Designing a minibinder against a DUF4128 domain-containing protein

A site made largely of β-strands asks two things of a binder. Exposed backbone groups need well-aligned hydrogen-bond partners, and a mixture of greasy and polar side chains must be covered without stranding the polar ones away from water. This was the problem that a DUF4128 domain-containing protein posed for an 85-residue minibinder. All structures and binding outcomes here were predicted by computation, not measured.

The target sequence: MIPDIASAMAARLGNWADASNITVAWENIEFTPPATGIYLAVHDMPATPRTLDLGLNCRVYSGVYQINIVSPAGTGRTDAVALARQVAALFPEGQEIAGDGFTCWLTSAPAIFRGIPTDVSYSIPVSLNYRADIIN

The starting binder: HHLELDSDLDREFPSPEARLRDIERQLEDQGLDATLVEGEDANGKDEYLYVARFRDDPSVVVFVNVPFNDEHPGRLSQLNAKIVN

Modelled complex:
Amino acid sequence: MIPDIASAMAARLGNWADASNITVAWENIEFTPPATGIYLAVHDMPATPRTLDLGLNCRVYSGVYQINIVSPAGTGRTDAVALARQVAALFPEGQEIAGDGFTCWLTSAPAIFRGIPTDVSYSIPVSLNYRADIIN
Amino acid sequence: HHLELDSDLDREFPSPEARLRDIERQLEDQGLDATLVEGEDANGKDEYLYVARFRDDPSVVVFVNVPFNDEHPGRLSQLNAKIVN
Repeated sequence: MIPDIASAMAARLGNWADASNITVAWENIEFTPPATGIYLAVHDMPATPRTLDLGLNCRVYSGVYQINIVSPAGTGRTDAVALARQVAALFPEGQEIAGDGFTCWLTSAPAIFRGIPTDVSYSIPVSLNYRADIIN
Repeated sequence: HHLELDSDLDREFPSPEARLRDIERQLEDQGLDATLVEGEDANGKDEYLYVARFRDDPSVVVFVNVPFNDEHPGRLSQLNAKIVN
């Protein structure tokens, strides 16, 4: 089986975002950025799967789930940084996340990057390293 | 748009800085303007991300996450890239 890790990550983020009234731009879903306020933009970055033994019985799926905290340009950084920290706290190192027929986990502490300004926005990337081992 | 990076995880460079310069060179050789963005995790570990844009269409963005191996600092633990448009 190929584990849909991105959907498991998205379910955890989405449940929190819905409860917190935070808008999320989901990958490959039509989205109009709001004129005001902060939203999250997500990008799944899977790595090439690895095989752990000669029997081909265990395959390791790993990658990065990136969550960008996007705020309007010229609105400072305080609220964006606070939200980045809340998002990171949702995915601590070692956290297990259940998917459909598999479990994945965070292999490292979340990384929070320097904010990236554009003409219209300020984006703080948060990266999450994930892994699932699939026994066939 | 298309991107290919040398992702040999066992290839060892003299330092993380040398590996980052090589990744930047690969991006620039493929027509991207790359900017290194630094971050850190809650343990104070330095983390690295390239944000790059195609010169012929800067609306097309590339993210490259560059996690280094804790036990072999000149090697990567993985290499993850995504083209976004």

In the starting model, the binder's first strand lay along the target, with Glu38 and Glu40 making backbone-to-backbone hydrogen bonds to target Arg114 and Ile112. Binder Val37, Glu47 and Leu49 gathered around target Phe113, while the third and fourth strands covered target His43, Met45 and Val64. Each mutant was made from the best design so far, called the parent, and compared with it.

The predicted binding outcome for K82L, relative to the parent, was a loss. On the binder's fourth strand, Lys82 had formed a salt bridge with target Glu27, hydrogen-bonded to the backbone of Asp44 and rested against Met45. Leucine touched His43 and Met45 but could make neither polar interaction, which probably explained the cost.

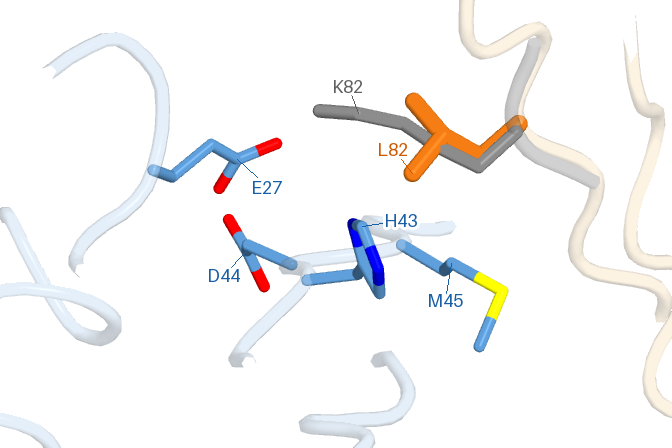
K82L beside target Glu27, His43, Asp44 and Met45, with the old side chain gray, the new one orange and target residues blue. Throughout, dashed lines are the polar contacts of just the one model drawn; some don't hold up in repeat predictions, and the text doesn't count them.

I'd call E38L+E40Y a heavy loser for predicted binding. Both first-strand glutamates had paired with the target through their backbones, and the mutant could not be placed reliably. Side chains may influence such pairing indirectly, but neither edit could be singled out.

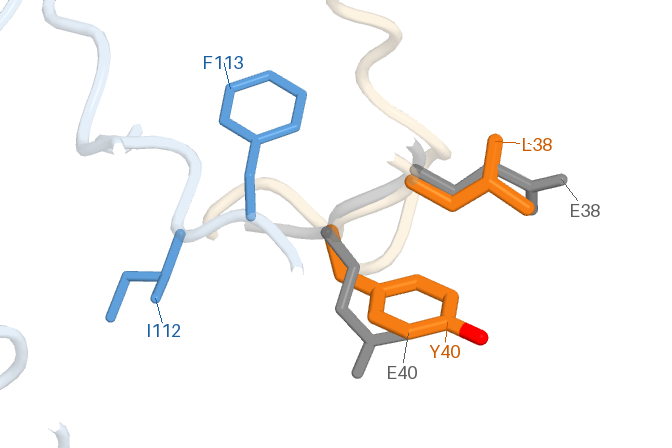
E38L+E40Y laid onto the parent's pose, near target Ile112 and Phe113.

On this prediction, D41F+A42S would make binding much weaker. Binder Asp41 had rested on target Ala109, while Ala42, in the following loop, grazed Ala109 and Pro110. No dependable complex emerged, so poor accommodation of the phenyl ring remained only a guess.

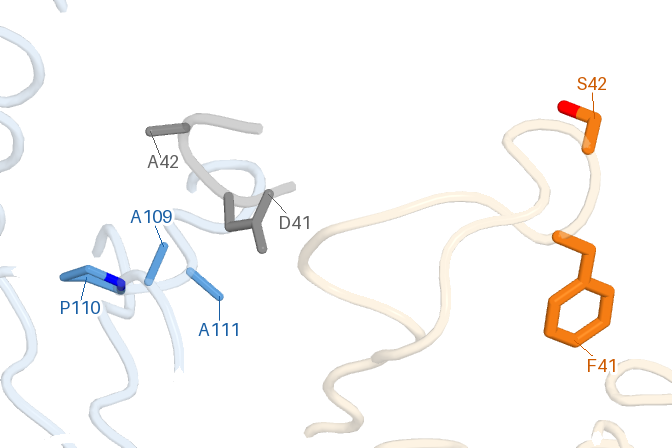
D41F+A42S laid onto the parent's pose, near target Ala109, Pro110 and Ala111.

With F63H+V84N, modelled binding deteriorated sharply. Phe63, on the binder's third strand, had covered target His43 and Met45, whereas histidine hydrogen-bonded to Gln66. On the fourth strand, Asn84 still touched target His43 as valine had, and binder Gln78 gained a bond to the backbone of target Gly63. The new bonds apparently did not repay the loss of nonpolar surface.

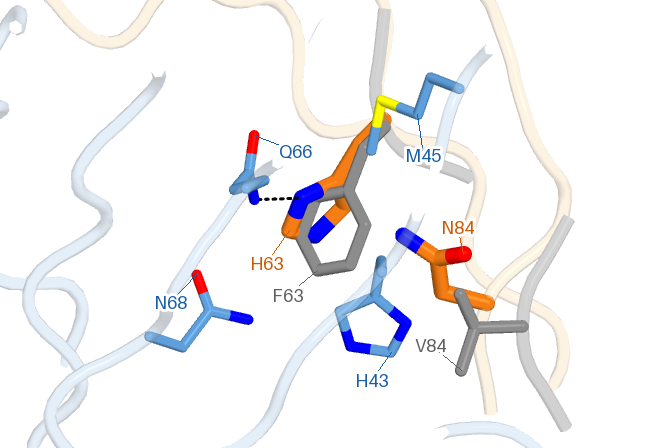
F63H+V84N with target His43, Met45, Gln66 and Asn68.

For D41Y+N43E, the computed outcome was a large loss. In the parent, Asp41 touched target Ala109 and the loop residue Asn43 brushed target Glu93 and Ala109. The mutant had no trustworthy placement. Either a bulky ring or a new negative charge near Glu93 might have contributed.

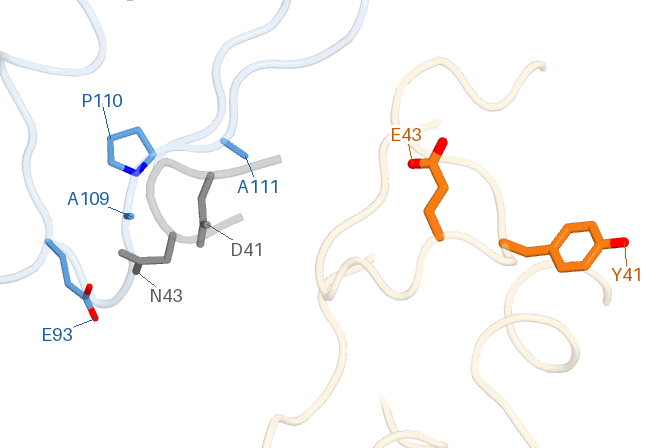
D41Y+N43E laid onto the parent's pose, near target Glu93, Ala109, Pro110 and Ala111.

I'd count D41P+E47A as a severe setback for predicted binding. Binder Asp41 had contacted target Ala109, and second-strand Glu47 had lain against target Ala111 and Phe113, but the mutant's docking was uncertain. Proline restricts the backbone and lacks an amide hydrogen, so it may have distorted the first strand.

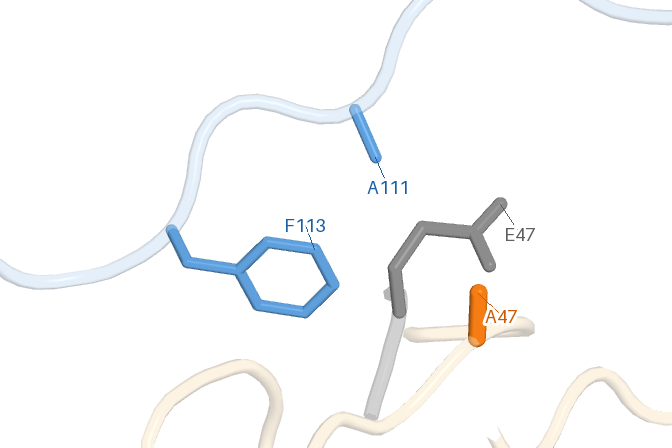
E47A laid onto the parent's pose, near target Ala111 and Phe113.

E40D+E47D was predicted to make binding far weaker. Binder Asp40 kept the backbone bond to target Ile112 and gained a salt bridge to Arg77. However, the binder shifted, its Asp47 scarcely reached target Ala111 and Phe113, and its Asp41 left target Ala109. Shortening both side chains preserved their charge but seemingly cost more in packing than the salt bridge returned.

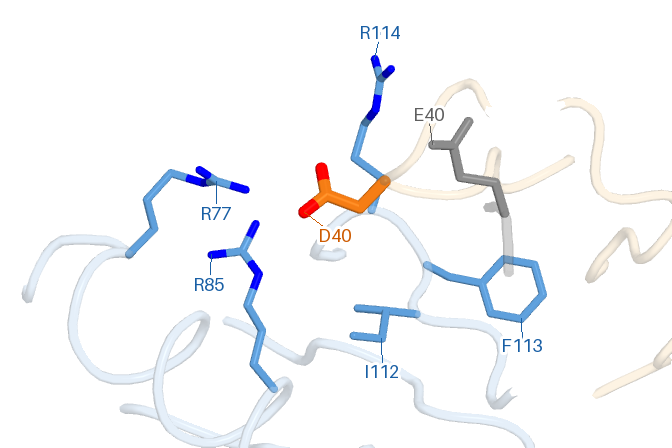
E40D with the parent laid onto the new pose, near target Arg77, Arg85, Ile112, Phe113 and Arg114.

With L49M+N65Q, modelled binding held about steady. Met49, on the binder's second strand, covered target Phe113 and Pro125 as leucine had. Third-strand Gln65 kept asparagine's contacts with target Val64 and Gln66, and also touched Met45 and hydrogen-bonded to Ser127. The extra contacts brought no clear benefit, and the parent was retained.

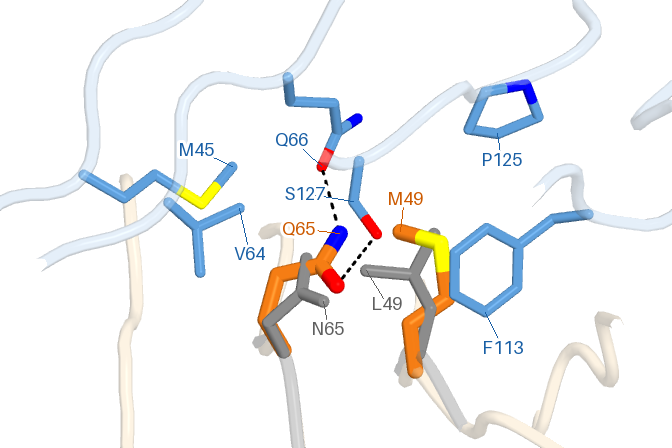
L49M+N65Q with target Met45, Val64, Gln66, Phe113, Pro125 and Ser127.

The predicted outcome for E24R+N65Y was a wash. Binder position 24, in the first helix, made no lasting target contact with either side chain. Tyr65 stayed against target Val64, spread onto Phe113, Ser127 and Asn129, and traded the hydrogen bond with Gln66 for one with Asn129. Position 65 seemed tolerant, but neither edit was kept.

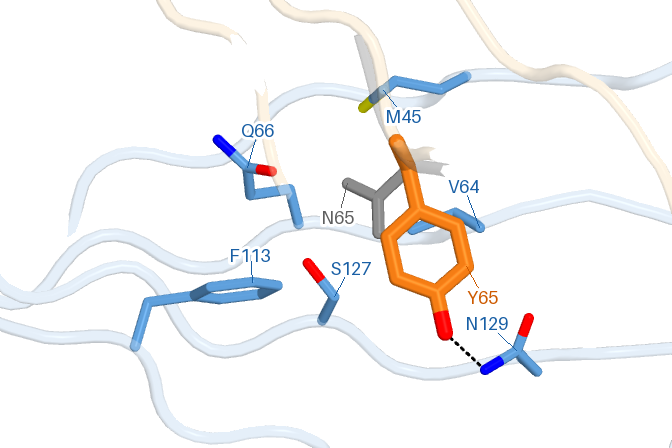
N65Y with target Met45, Val64, Gln66, Phe113, Ser127 and Asn129.

I'd call E40D+F63Y a big loser for modelled binding. The parent's Glu40 had paired with target Ile112 and its Phe63 had covered target His43 and Met45, but the mutant gave no reliable arrangement to inspect. E40D had now appeared in two poor mutants, which raised suspicion without isolating it.

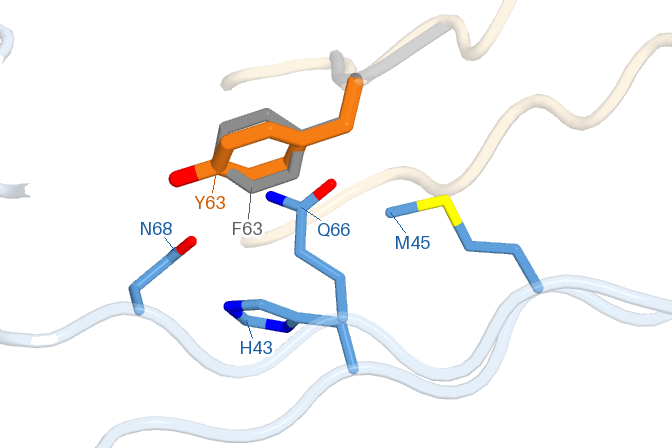
F63Y laid onto the parent's pose, near target His43, Met45, Gln66 and Asn68.

By prediction, N43L+L49I would weaken binding greatly. Binder Leu43 only skimmed target Glu93, losing asparagine's faint touch on Ala109, and Ile49 still met target Phe113 and Pro125. These small differences in contacts did not explain so large a drop.

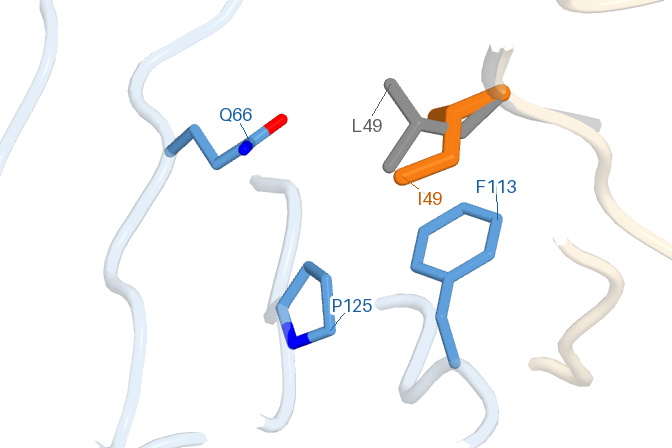
L49I with target Gln66, Phe113 and Pro125.

With D41W+V84F, computed binding fell far below the parent's. Binder Trp41 reached target Pro110 as well as Ala109, and Phe84 stayed on target His43. Meanwhile, binder Phe63 left target His43 and Met45 for Gln66. The larger residue at 84 may have crowded it out, which is why unedited neighbours deserve inspection too.

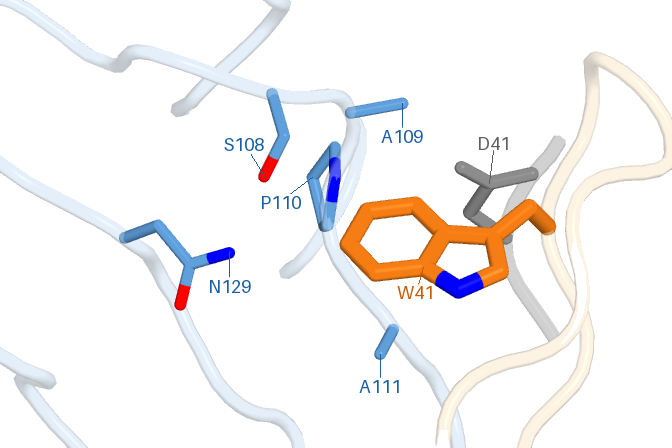
D41W with target Ser108, Ala109, Pro110, Ala111 and Asn129.

The predicted result for F63R was a large loss. The binder gave up the ring that had covered target His43 and Met45, and no convincing complex was found. A flexible, charged side chain was presumably a poor substitute over this partly nonpolar patch.

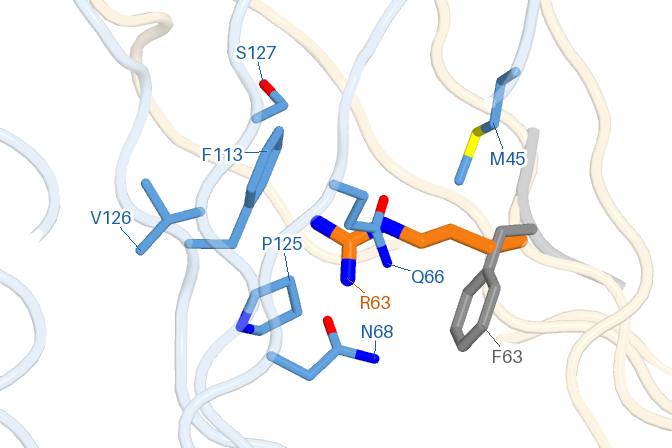
F63R laid onto the parent's pose, near target Met45, Gln66, Asn68, Phe113 and Pro125.

I'd call F63Y a winner for predicted binding. Binder Tyr63 preserved the ring's contacts with target His43 and Met45, added packing against Gln66 and hydrogen-bonded to Asn68. Tyrosine apparently suited this mixed surface by supplying a polar tip without sacrificing aromatic cover. This mutant became the parent, and it pointed to E40D as the likely liability in their earlier pairing.

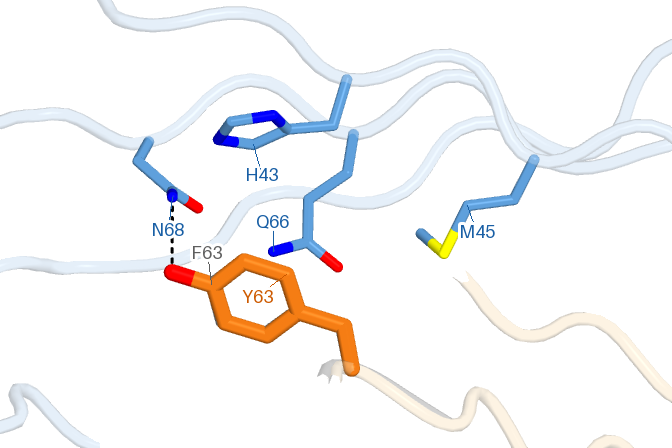
F63Y with target His43, Met45, Gln66 and Asn68.

On this prediction, L49M+Q78E would make binding stronger. Binder Met49 retained leucine's contacts with target Phe113 and Pro125. On the fourth strand, Gln78 had only grazed the target, whereas Glu78 settled against target Ala47 and Ser62 and hydrogen-bonded to Ser62 and the backbone of Gly63. A carboxylate readily accepts bonds from hydroxyls and backbone amides, making Q78E a plausible contributor, though it was never tested alone. Both edits joined F63Y in the parent.

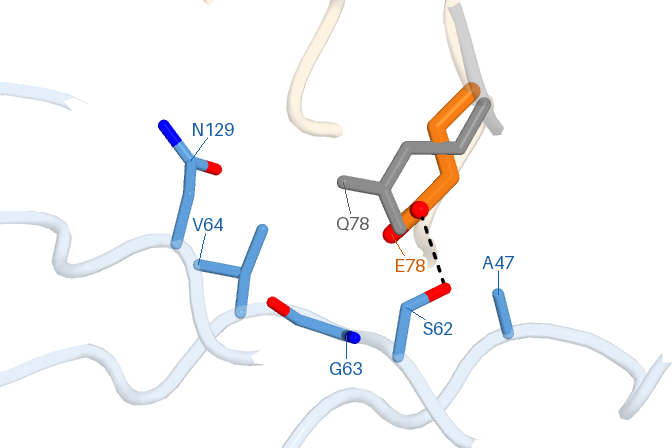
Q78E with target Ala47, Ser62, Gly63, Val64 and Asn129.

With R53E+E78W, predicted binding deteriorated steeply. Second-strand Arg53 had brushed target Thr118, and Glu53 found no stable partner. Binder Trp78 lost glutamate's hydrogen bonds and hardly touched target Ser62 and Val64, while binder Asn80 lost its packing on Val64. Bulk seemed unable to replace a polar fit, although the charge reversal at 53 may also have mattered.

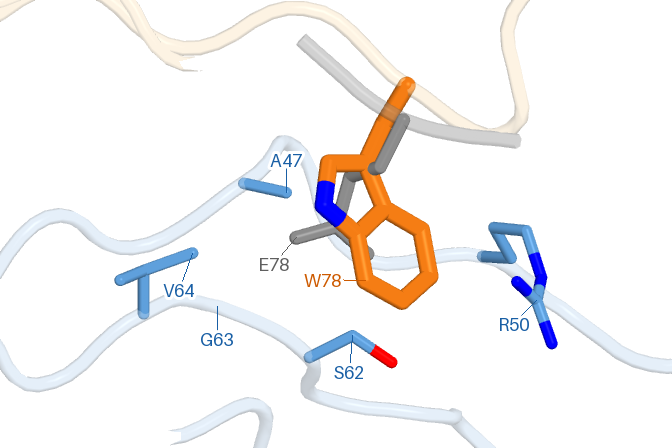
E78W with target Ala47, Arg50, Ser62, Gly63 and Val64.

Against the parent, the modelled outcome for E38V was a large loss. The backbone bond from binder position 38 to target Arg114 survived, although binder Glu78 lost its bond to target Gly63. The local contacts offered no explanation. Glutamate may have provided a general attraction to the nearby arginine, but no salt bridge had been seen.

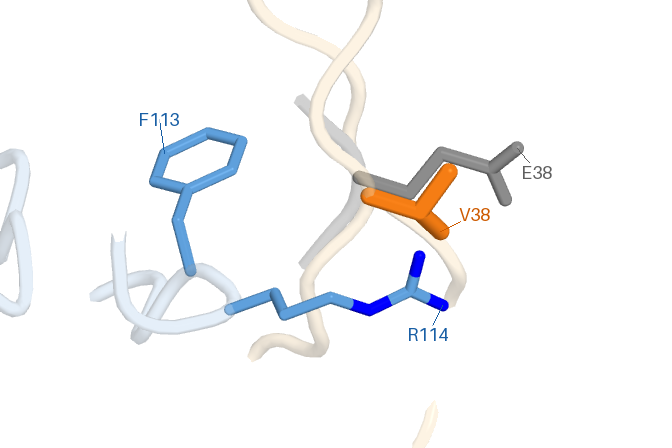
E38V with target Phe113 and Arg114.

I'd judge V37W+E40W a heavy loser for computed binding. Binder Val37 had nestled against target Phe113, Arg114 and Ile116, whereas Trp37 lay along Arg114, Gly115, Ile116 and Pro117. Binder Trp40 kept the backbone bond to target Ile112. Leaving Phe113 or removing an acidic side chain from the first strand could each have been costly.

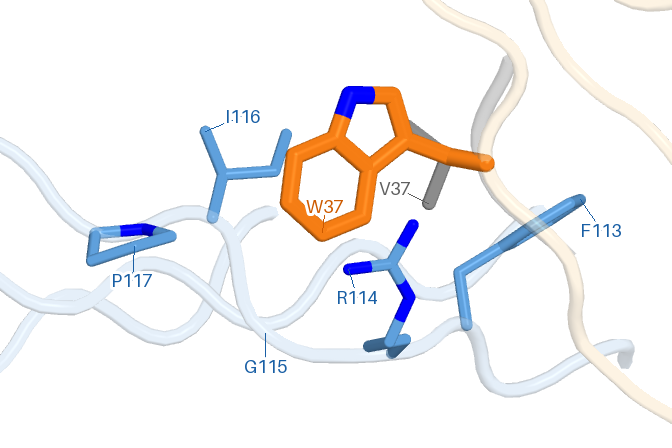
V37W with target Phe113, Arg114, Gly115, Ile116 and Pro117.

E47A+P67T was predicted to strengthen binding. Binder Ala47 kept glutamate's contact with target Phe113 but not with Ala111. On the third strand, Pro67 had lacked a steady partner, and Thr67 hydrogen-bonded to target Asn129, while elsewhere binder Val51 lost contact with target Ile116. The new hydroxyl, the removal of proline from a strand or the removal of charge beside Phe113 might each have helped. Both edits were kept, suggesting that D41P had been the trouble in D41P+E47A.

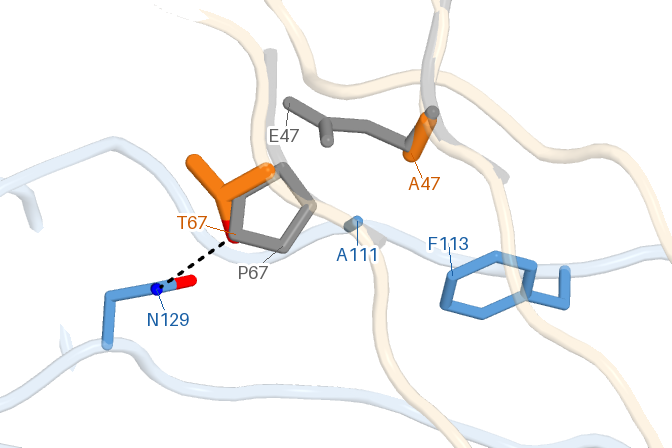
E47A+P67T with target Ala111, Phe113 and Asn129.

The best design overall carried E47A+L49M+F63Y+P67T+Q78E and was predicted to bind far better than the start, with a confidently modelled interface.

Its sequence: HHLELDSDLDREFPSPEARLRDIERQLEDQGLDATLVEGEDANGKDAYMYVARFRDDPSVVVYVNVTFNDEHPGRLSELNAKIVN

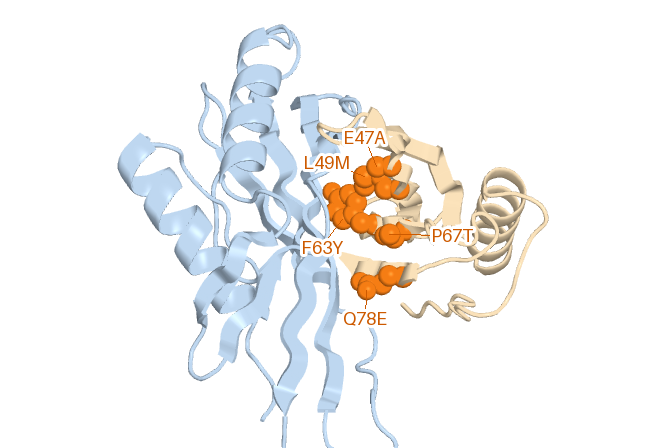
The final complex, with the target pale blue, the binder pale orange and side chains that differ from the start as orange spheres.

Taken together, the predictions favored a binder whose first strand paired with the backbone of target Ile112 and Arg114 while keeping Val37, Glu38, Glu40 and Asp41. Every mutant that altered any of these fared much worse, even when the backbone bonds survived, although only position 38 was tested alone. Around target Phe113, the favored design used small to medium nonpolar side chains: Val37, Ala47 and Met49.

Across the rest of the sheet, the predictions favored packing joined to well-placed polar groups. The clearest case was tyrosine at binder position 63, covering target His43 and Met45 while bonding to Asn68. Binder Lys82 supplied a positive charge for target Glu27, binder Asn80 bonded to the backbone of target Met45, and compact Val84 rested on target His43. The best design also offered a carboxylate at 78 to target Ser62 and Gly63, and a hydroxyl at 67 to target Asn129, while position 65 tolerated an amide or tyrosine.

The changes to avoid, on these predictions, were arginine at binder position 63, leucine at 82 and valine at 38. Paired edits also argued against large rings or proline at the first-strand positions tried, aspartate at 40, and bulky aromatics at 78 or 84. New contacts were a poor bargain when they came at the expense of the packing on target His43, Met45 or Phe113.